Substitutions in a nanobody designed against a DUF2283 protein

The starting design is a 123-residue nanobody modelled on a bacterial DUF2283 domain-containing protein. Its CDR3 runs alongside the target's first strand, its framework covers a helix, and CDR1 and CDR2 meet the acidic tail. All structures and outcomes here are computed predictions, not measurements.

Target: MTVFIYDPQRIRIASDGLSPRAVGTAEVHVGQAGGHSVAVTQREGVGYALATDLDPEASAQLAAFTVDDE

Starting design: QVQLQESGGGLVQAGGSLRLSCTASGRTSSIKKLGWFRQAPGKDREFVAAINWRSGRTDNAGSVKGRFTISRDNAKNTVYLQMNSLKPEDTAVYYCAALAPDPGNPYTRDVYWGQGTQVTVSS

Backbone model:
């Protein structure tokens, strides 16, 4: 499963169809696109995005796991 | 590029303890984080615990805080999940997960999964 890393000041991922979820101290935006869950989050000016076949809660938890916080 | 093998699952009485192991092989020097997820019957996969490989800093899900401890052995490329005060609701397949960068692409990272190990907590 692949996580995409992006610069949110250069690339804006449309969040209009995404709903926020709290995972610990992180905020993850989750929605559906093309039959997949899409999870998007940011930390320290770095964006992280993934598409999964998991439900929204599992997708949010997985997105939070993928953030490089060190 | 990273392979994960869990072990240590089994049947245990409520209130008991169990220790899971996950051994990484392949390109293990690139691993940034390892962790545990679990999937109970009729539920989707949920986060349990994670450890940052270099610093050793850990995070635990609220539902297991104080009962489960993640740790590592760098010499064996192994992480452990010590599970104490087990409850029937801890019954699940436990999966090891690893976060590693794609060496050919700085804009991607990969999550690798083990095959899972069953933990069953009887009342």
């Amino acid at each position: 499963m692949t996580v995409f890393i992006y610069d949110p000041q250069r690339i804006r991922i449309a969040s209009d169809g995404l709903s926020p979820r709290a995972v610990g101290t992180a905020e993850v935006h989750v929605g559906q696109a093309g039959g997949h869950s899409v999870a998007v989050t940011q930390r320290e000016g770095v964006g992280y995005a993934l598409a999964t076949d998991l439900d929204p809660e599992a997708s949010a938890q997985l997105a939070a796991f993928t953030v490089d916080d060190e | 590029q990273v392979q994960l093998q869990e072990s240590g699952g089994g049947l245990v009485q409520a209130g008991g303890s169990l220790r899971l192991s996950c051994t990484a092989s392949g390109r293990t020097s690139s691993i940034k984080k390892l962790g545990w997820f679990r999937q109970a019957p009729g539920k989707d996969r949920e986060f349990v615990a994670a450890i940052n490989w270099r610093s050793g800093r850990t995070d635990n899900a609220g539902s297991v805080k104080g009962r489960f401890t993640i740790s590592r052995d760098n010499a064996k490329n192994t992480v452990y999940l010590q599970m104490n005060s087990l409850k029937p609701e801890d019954t699940a397949v436990y999966y090891c997960a690893a976060l590693a960068p794609d060496p050919g692409n700085p804009y991607t990272r990969d999550v690798y999964w083990g095959q899972g190990t069953q933990v069953t907590v009887s009342s």

Numbering is sequential along each chain, with no antibody scheme. Substitutions are always in the binder, and target residues are labelled as such. Each mutant is compared with the parent sequence, the best design so far.

1. Problem: In CDR1, Lys33 hydrogen-bonds to the backbone of target Phe65 and Val67, packs against Phe65 and forms a salt bridge with target Asp69. Gly35 grazes Phe65. Is K33W+G35E worth synthesizing for tighter binding? Solution: No, it is predicted to bind far worse. No reliable complex emerges. Tryptophan cannot replace the lysine's charge, and glutamate may crowd the target's helix, but either could be responsible.

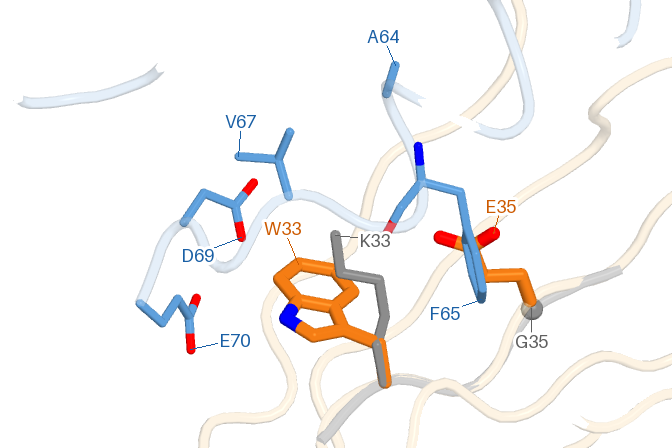
K33W+G35E is laid onto the parent's pose near target Phe65, Val67 and Asp69, with old side chains gray, new ones orange and target residues blue. Each close-up shows one of several predicted models, with close polar atoms joined by dashes; the text goes by what most predictions agree on, which may be fewer bonds.

2. Problem: In CDR3, Thr108 rests against target Thr2 and Phe4, and Asp110 hydrogen-bonds to that same Thr2. What would you expect T108A+D110S to do to binding? Solution: Probably nothing. Both smaller residues only brush the strand, while binder Lys32 gains a salt bridge with target Asp68. The old contacts may be dispensable, or the new bridge may offset their loss.

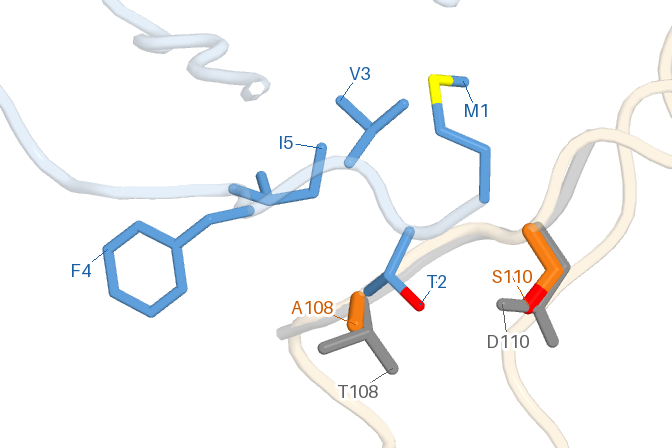
T108A+D110S is shown beside target Met1 through Ile5.

3. Problem: Arg57 in CDR2 forms a salt bridge with target Asp69. Arg109 in CDR3 forms one with target Asp68, lies against target Ile5 and shares a backbone hydrogen bond with target Val3. Does R57I+R109E hold the target more tightly? Solution: Seemingly not; its predicted grip stays similar. Both bridges disappear, as does binder Ser55's hydrogen bond to target Glu70. Glu109 keeps the Val3 and Ile5 contacts, which may matter more here than charge.

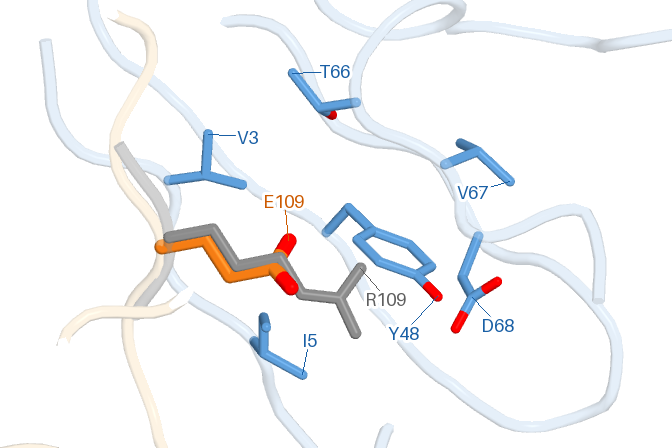
R109E is shown with target Val3, Ile5 and Asp68.

4. Problem: Lys33 ties CDR1 to target Phe65, Val67 and Asp69, while Tyr107 in CDR3 pairs backbone to backbone with target Ile5. True or false: K33Y+Y107L changes binding very little. Solution: False; predicted binding deteriorates sharply, and the binder cannot be placed with confidence. Leucine can in principle make the same backbone bond, so suspicion falls on the lost lysine, though this pair cannot prove it.

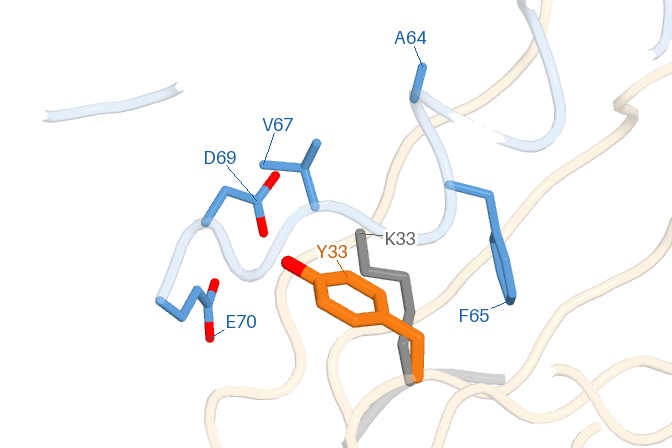
K33Y is laid onto the parent's pose near target Phe65, Val67 and Asp69.

5. Problem: Ser55 in CDR2 hydrogen-bonds to target Glu70, and Arg109 contacts target Val3, Ile5 and Asp68. What happens to binding with S55R+R109P? Solution: Predicted binding decreases. Arg55 still reaches Glu70, Pro109 stays against Val3 and Ile5, and binder Asn52 gains a hydrogen bond to target Asp69. However, the Asp68 bridge goes, along with Lys33's salt bridge and Tyr107's backbone bond. Rigid proline may distort the strand pairing, though Arg55 could contribute.

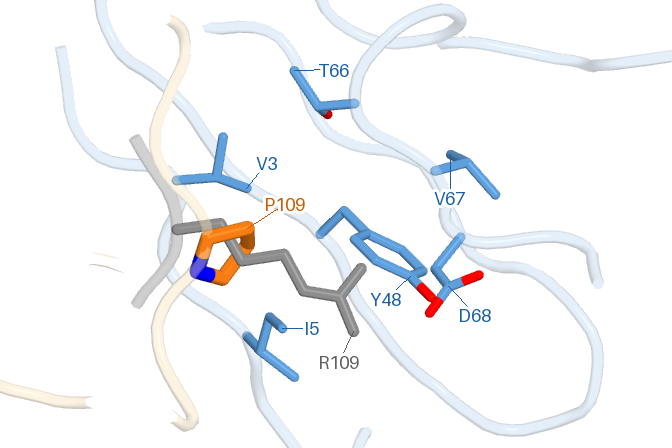
R109P is shown with target Val3, Ile5 and Asp68.

6. Problem: Lys33 reaches the backbone of target Phe65 and Val67 and the charge of target Asp69. Is K33V alone worth making for tighter binding? Solution: No, it probably binds far worse. The modelled complex becomes unreliable with this single substitution. Valine is short and nonpolar, so the site likely needs lysine's reach and its charged, hydrogen-bonding tip.

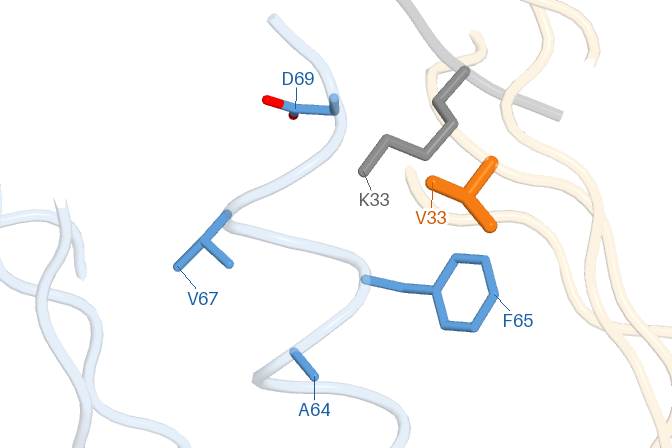
K33V is shown with target Ala64, Phe65, Val67 and Asp69.

7. Problem: Gly35 makes only glancing contact with target Phe65. What effect, if any, would you expect from G35Q? Solution: It probably weakens binding greatly. No trustworthy binding arrangement is found. Glycine's lack of a side chain likely leaves room for the target's aromatic ring, so a position with little contact can still be tightly constrained.

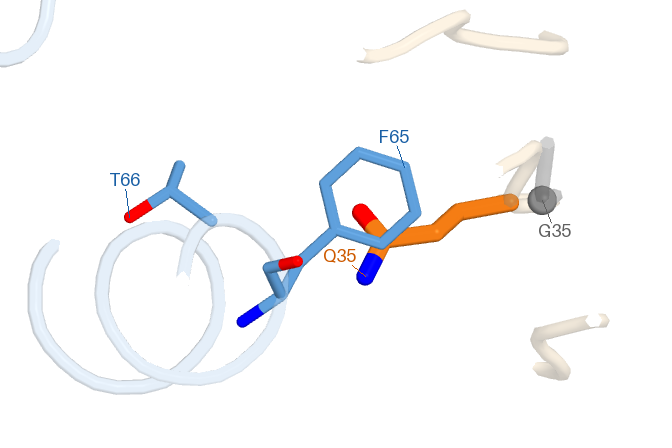
G35Q is laid onto the parent's pose beside target Phe65 and Thr66.

8. Problem: Arg109 contacts target Val3, Ile5 and Asp68, and Asp110 hydrogen-bonds to target Thr2. Does R109H+D110I hold on more tightly? Solution: Seemingly yes, by prediction, and it becomes the parent sequence. His109 keeps the Val3 and Ile5 contacts, Ile110 skims target Met1, and binder Lys32 takes over the Asp68 bridge. That bridge also appears in mutant 2 without a gain. Isoleucine's preference for strands may help, but neither substitution is isolated.

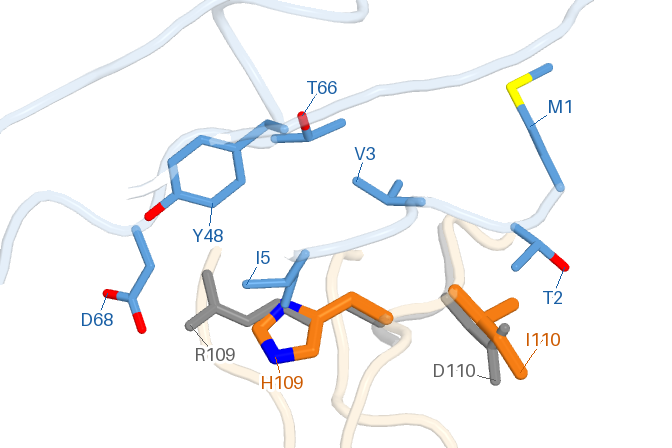
R109H+D110I is shown with target Met1, Thr2, Val3, Ile5 and Asp68.

9. Problem: Asn52 in CDR2 lies against target Glu70, and His109 contacts target Val3 and Ile5. True or false: N52E+H109R changes binding very little. Solution: False; predicted binding deteriorates. Arg109 keeps the strand contacts, but Glu52 sits close to the like charge of target Asp69. Binder Lys32 and Ser55 lose their bonds to the tail. Repulsion is a plausible cause, although giving up the histidine may also cost something.

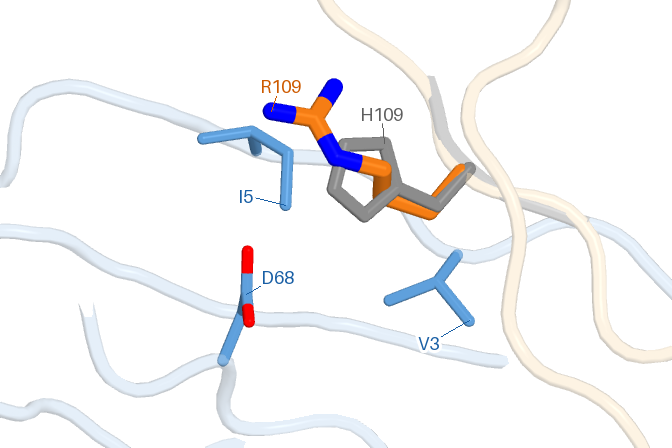
H109R is shown with target Val3, Ile5 and Asp68.

10. Problem: Asn52 packs against target Glu70, which its CDR2 neighbour Arg54 only brushes. What happens with N52T+R54F? Solution: Predicted binding stays put. Thr52 keeps the packing, and Phe54 makes a backbone hydrogen bond to Glu70. One small neutral residue apparently stands in for another, and the charge at 54 seems to add little.

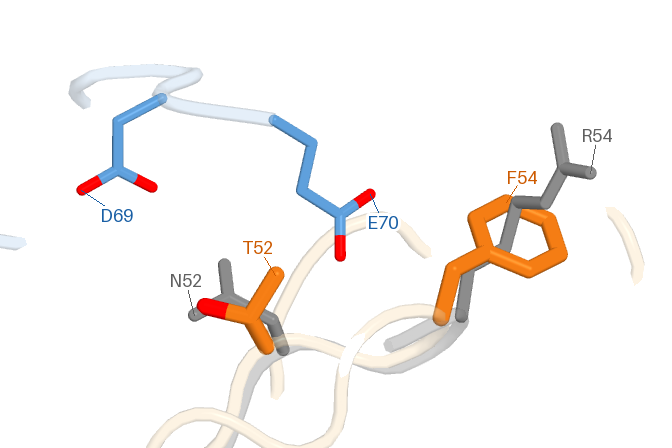
N52T+R54F is shown with target Asp69 and Glu70.

11. Problem: Leu99 in CDR3 rests on target Phe65 and Thr66, while His109 meets target Val3 and Ile5. Is L99F+H109I worth synthesizing? Solution: No, binding is expected to be far worse. The prediction settles on no dependable complex. Position 109 has accepted quite different side chains, so overcrowding of the helix by Phe99 is the likelier, though unproven, explanation.

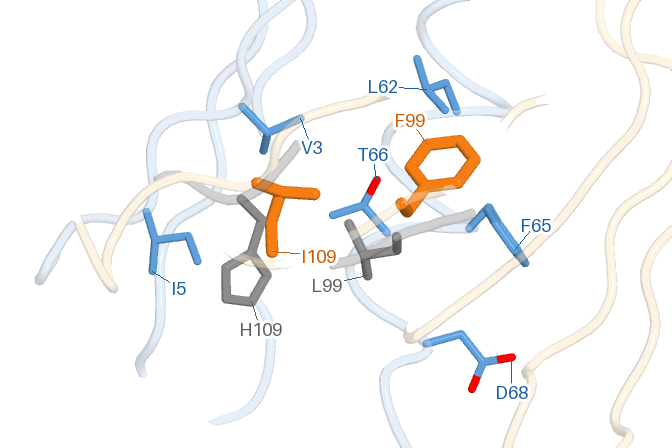
L99F+H109I is shown with target Val3, Ile5, Phe65 and Thr66.

12. Problem: Asn52 sits against target Glu70. What would you expect N52R to do to binding? Solution: Probably strengthen it, and this mutant becomes the parent sequence. Arg52 keeps the Glu70 packing and adds a salt bridge with target Asp69, whose backbone now also accepts a hydrogen bond from binder Arg57. Positive charge appears to suit this spot, consistent with the weaker glutamate mutant and the unchanged threonine one.

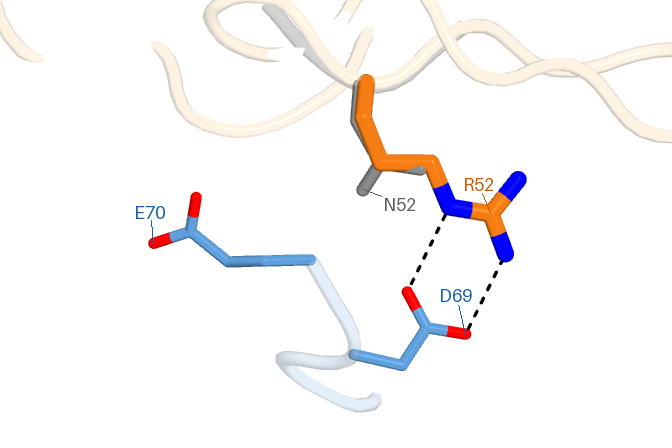
N52R is shown with target Asp69 and Glu70.

13. Problem: Thr108 rests on target Thr2 and Phe4. Val111, also in CDR3, pairs with the backbone of target Met1 and touches target Leu62. Does T108G+V111I grip more tightly? Solution: Seemingly not; its predicted grip loosens greatly. Gly108 hardly meets the strand. Ile111 keeps its contacts and adds target Val3 and Thr66, while framework Asp44 leaves target Ala58. Since the mutant with Ala108 holds up, glycine's flexibility or isoleucine's extra bulk may matter more than the lost threonine contacts.

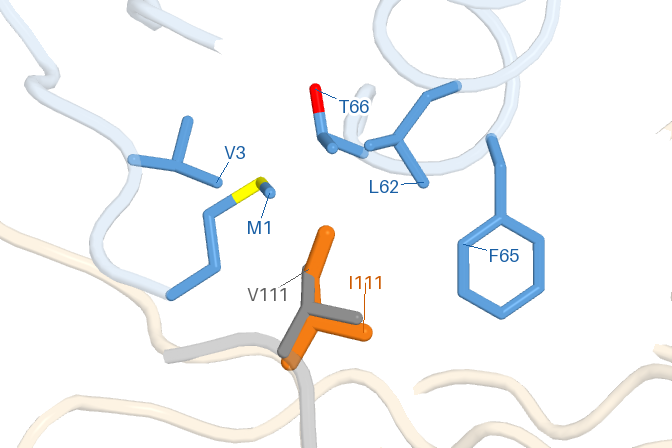
V111I is shown with target Met1, Val3, Leu62 and Thr66.

14. Problem: Gly35 grazes target Phe65, and Ala50 in CDR2 packs against it. True or false: G35R+A50P changes binding very little. Solution: False; predicted binding deteriorates severely. Arg35 lies on Phe65 and forms a salt bridge with target Asp68, but Pro50 makes no lasting contact and Lys32 loses its bridge. Lys33 shifts from target Val67 and Asp69 to Asp68. Bulk at 35 may displace this lysine, and proline may disturb the binder's own strand.

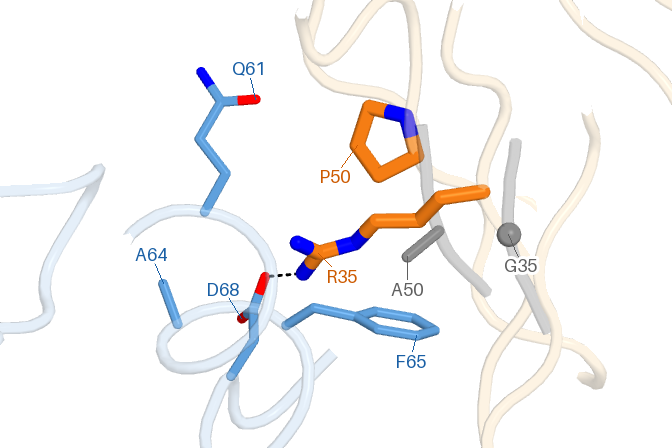
G35R+A50P is shown with target Gln61, Ala64, Phe65 and Asp68.

15. Problem: Leu34 in CDR1 has only marginal contact with target Phe65. What happens with L34Q? Solution: Predicted binding stays put. Gln34 is just as peripheral. Side chains alternate direction along a strand, so this one probably faces the nanobody's interior, away from the target.

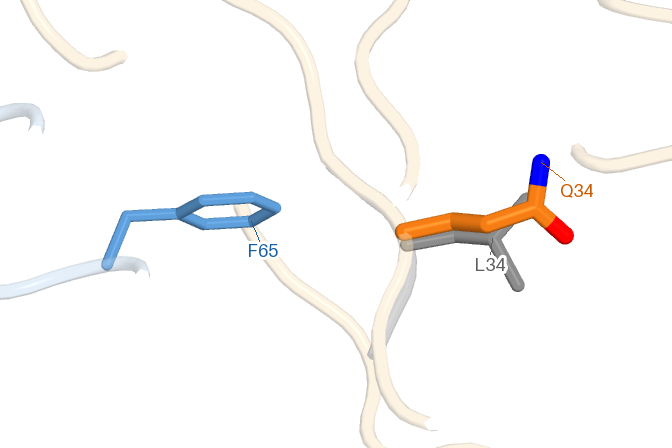
L34Q is shown with target Phe65.

16. Problem: Lys33 engages target Phe65, Val67 and Asp69, and Thr108 lies on target Thr2 and Phe4. Is K33H+T108I worth making? Solution: No, it probably binds far worse. The binder's position becomes uncertain. Histidine is shorter than lysine and mostly uncharged, which fits the other losses at 33, although Ile108 may share the blame.

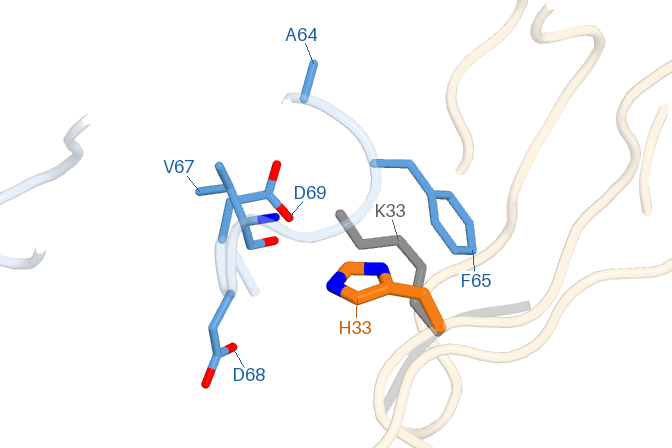
K33H is laid onto the parent's pose near target Phe65, Val67 and Asp69.

17. Problem: Leu34 skims target Phe65, and Leu99 packs against target Phe65 and Thr66. What would you expect from L34A+L99V? Solution: It probably strengthens binding, and it becomes the parent sequence. Both new residues keep the old contacts, and Lys32 loses its bridge to target Asp68, so the contacts do not explain the gain. Compact valine may seat the helix better, but Ala34 could also contribute.

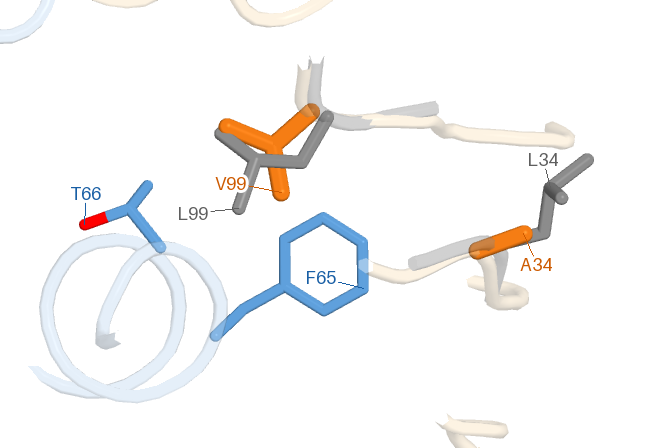
L34A+L99V is shown with target Phe65 and Thr66.

The best design overall carries L34A+N52R+L99V+R109H+D110I. Its complex is modelled confidently, and it is predicted to bind far better than the start.

Final design: QVQLQESGGGLVQAGGSLRLSCTASGRTSSIKKAGWFRQAPGKDREFVAAIRWRSGRTDNAGSVKGRFTISRDNAKNTVYLQMNSLKPEDTAVYYCAAVAPDPGNPYTHIVYWGQGTQVTVSS

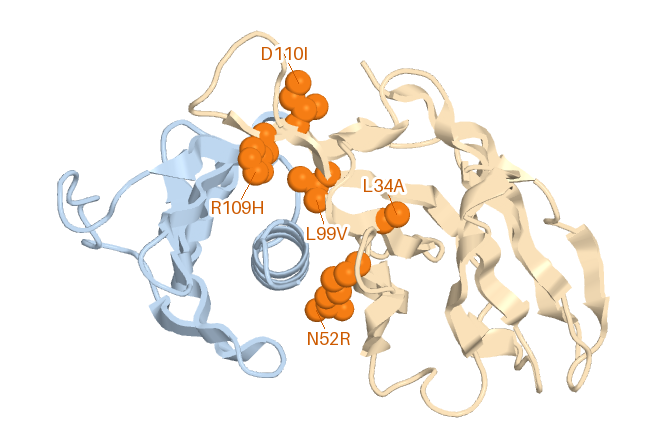
The whole final complex is shown with the target pale blue, the binder pale orange and side chains that differ from the start as orange spheres.

On the target's helix, the predictions favor a close hydrophobic fit around Phe65 and Leu62. The binder supplies Phe37, Ala50, Ala97, Val99 and Trp113, with Gly35 apparently leaving necessary room. At the target's acidic tail, they favor binder Lys33, with its bonds to the backbone and Asp69, and a second positive charge from Arg52. Salt bridges to target Asp68 appear optional.

Along the target's first strand, the predictions favor backbone pairing of binder residues 107, 109 and 111 with target Ile5, Val3 and Met1, with His109 and Ile110 the best combination tried there. They argue against replacing Lys33 or enlarging Gly35. With less certainty, because these substitutions come only in pairs, they also discourage an acid at 52, an aromatic ring at 99, extra bulk at 111, glycine at 108 and proline at 50 or 109.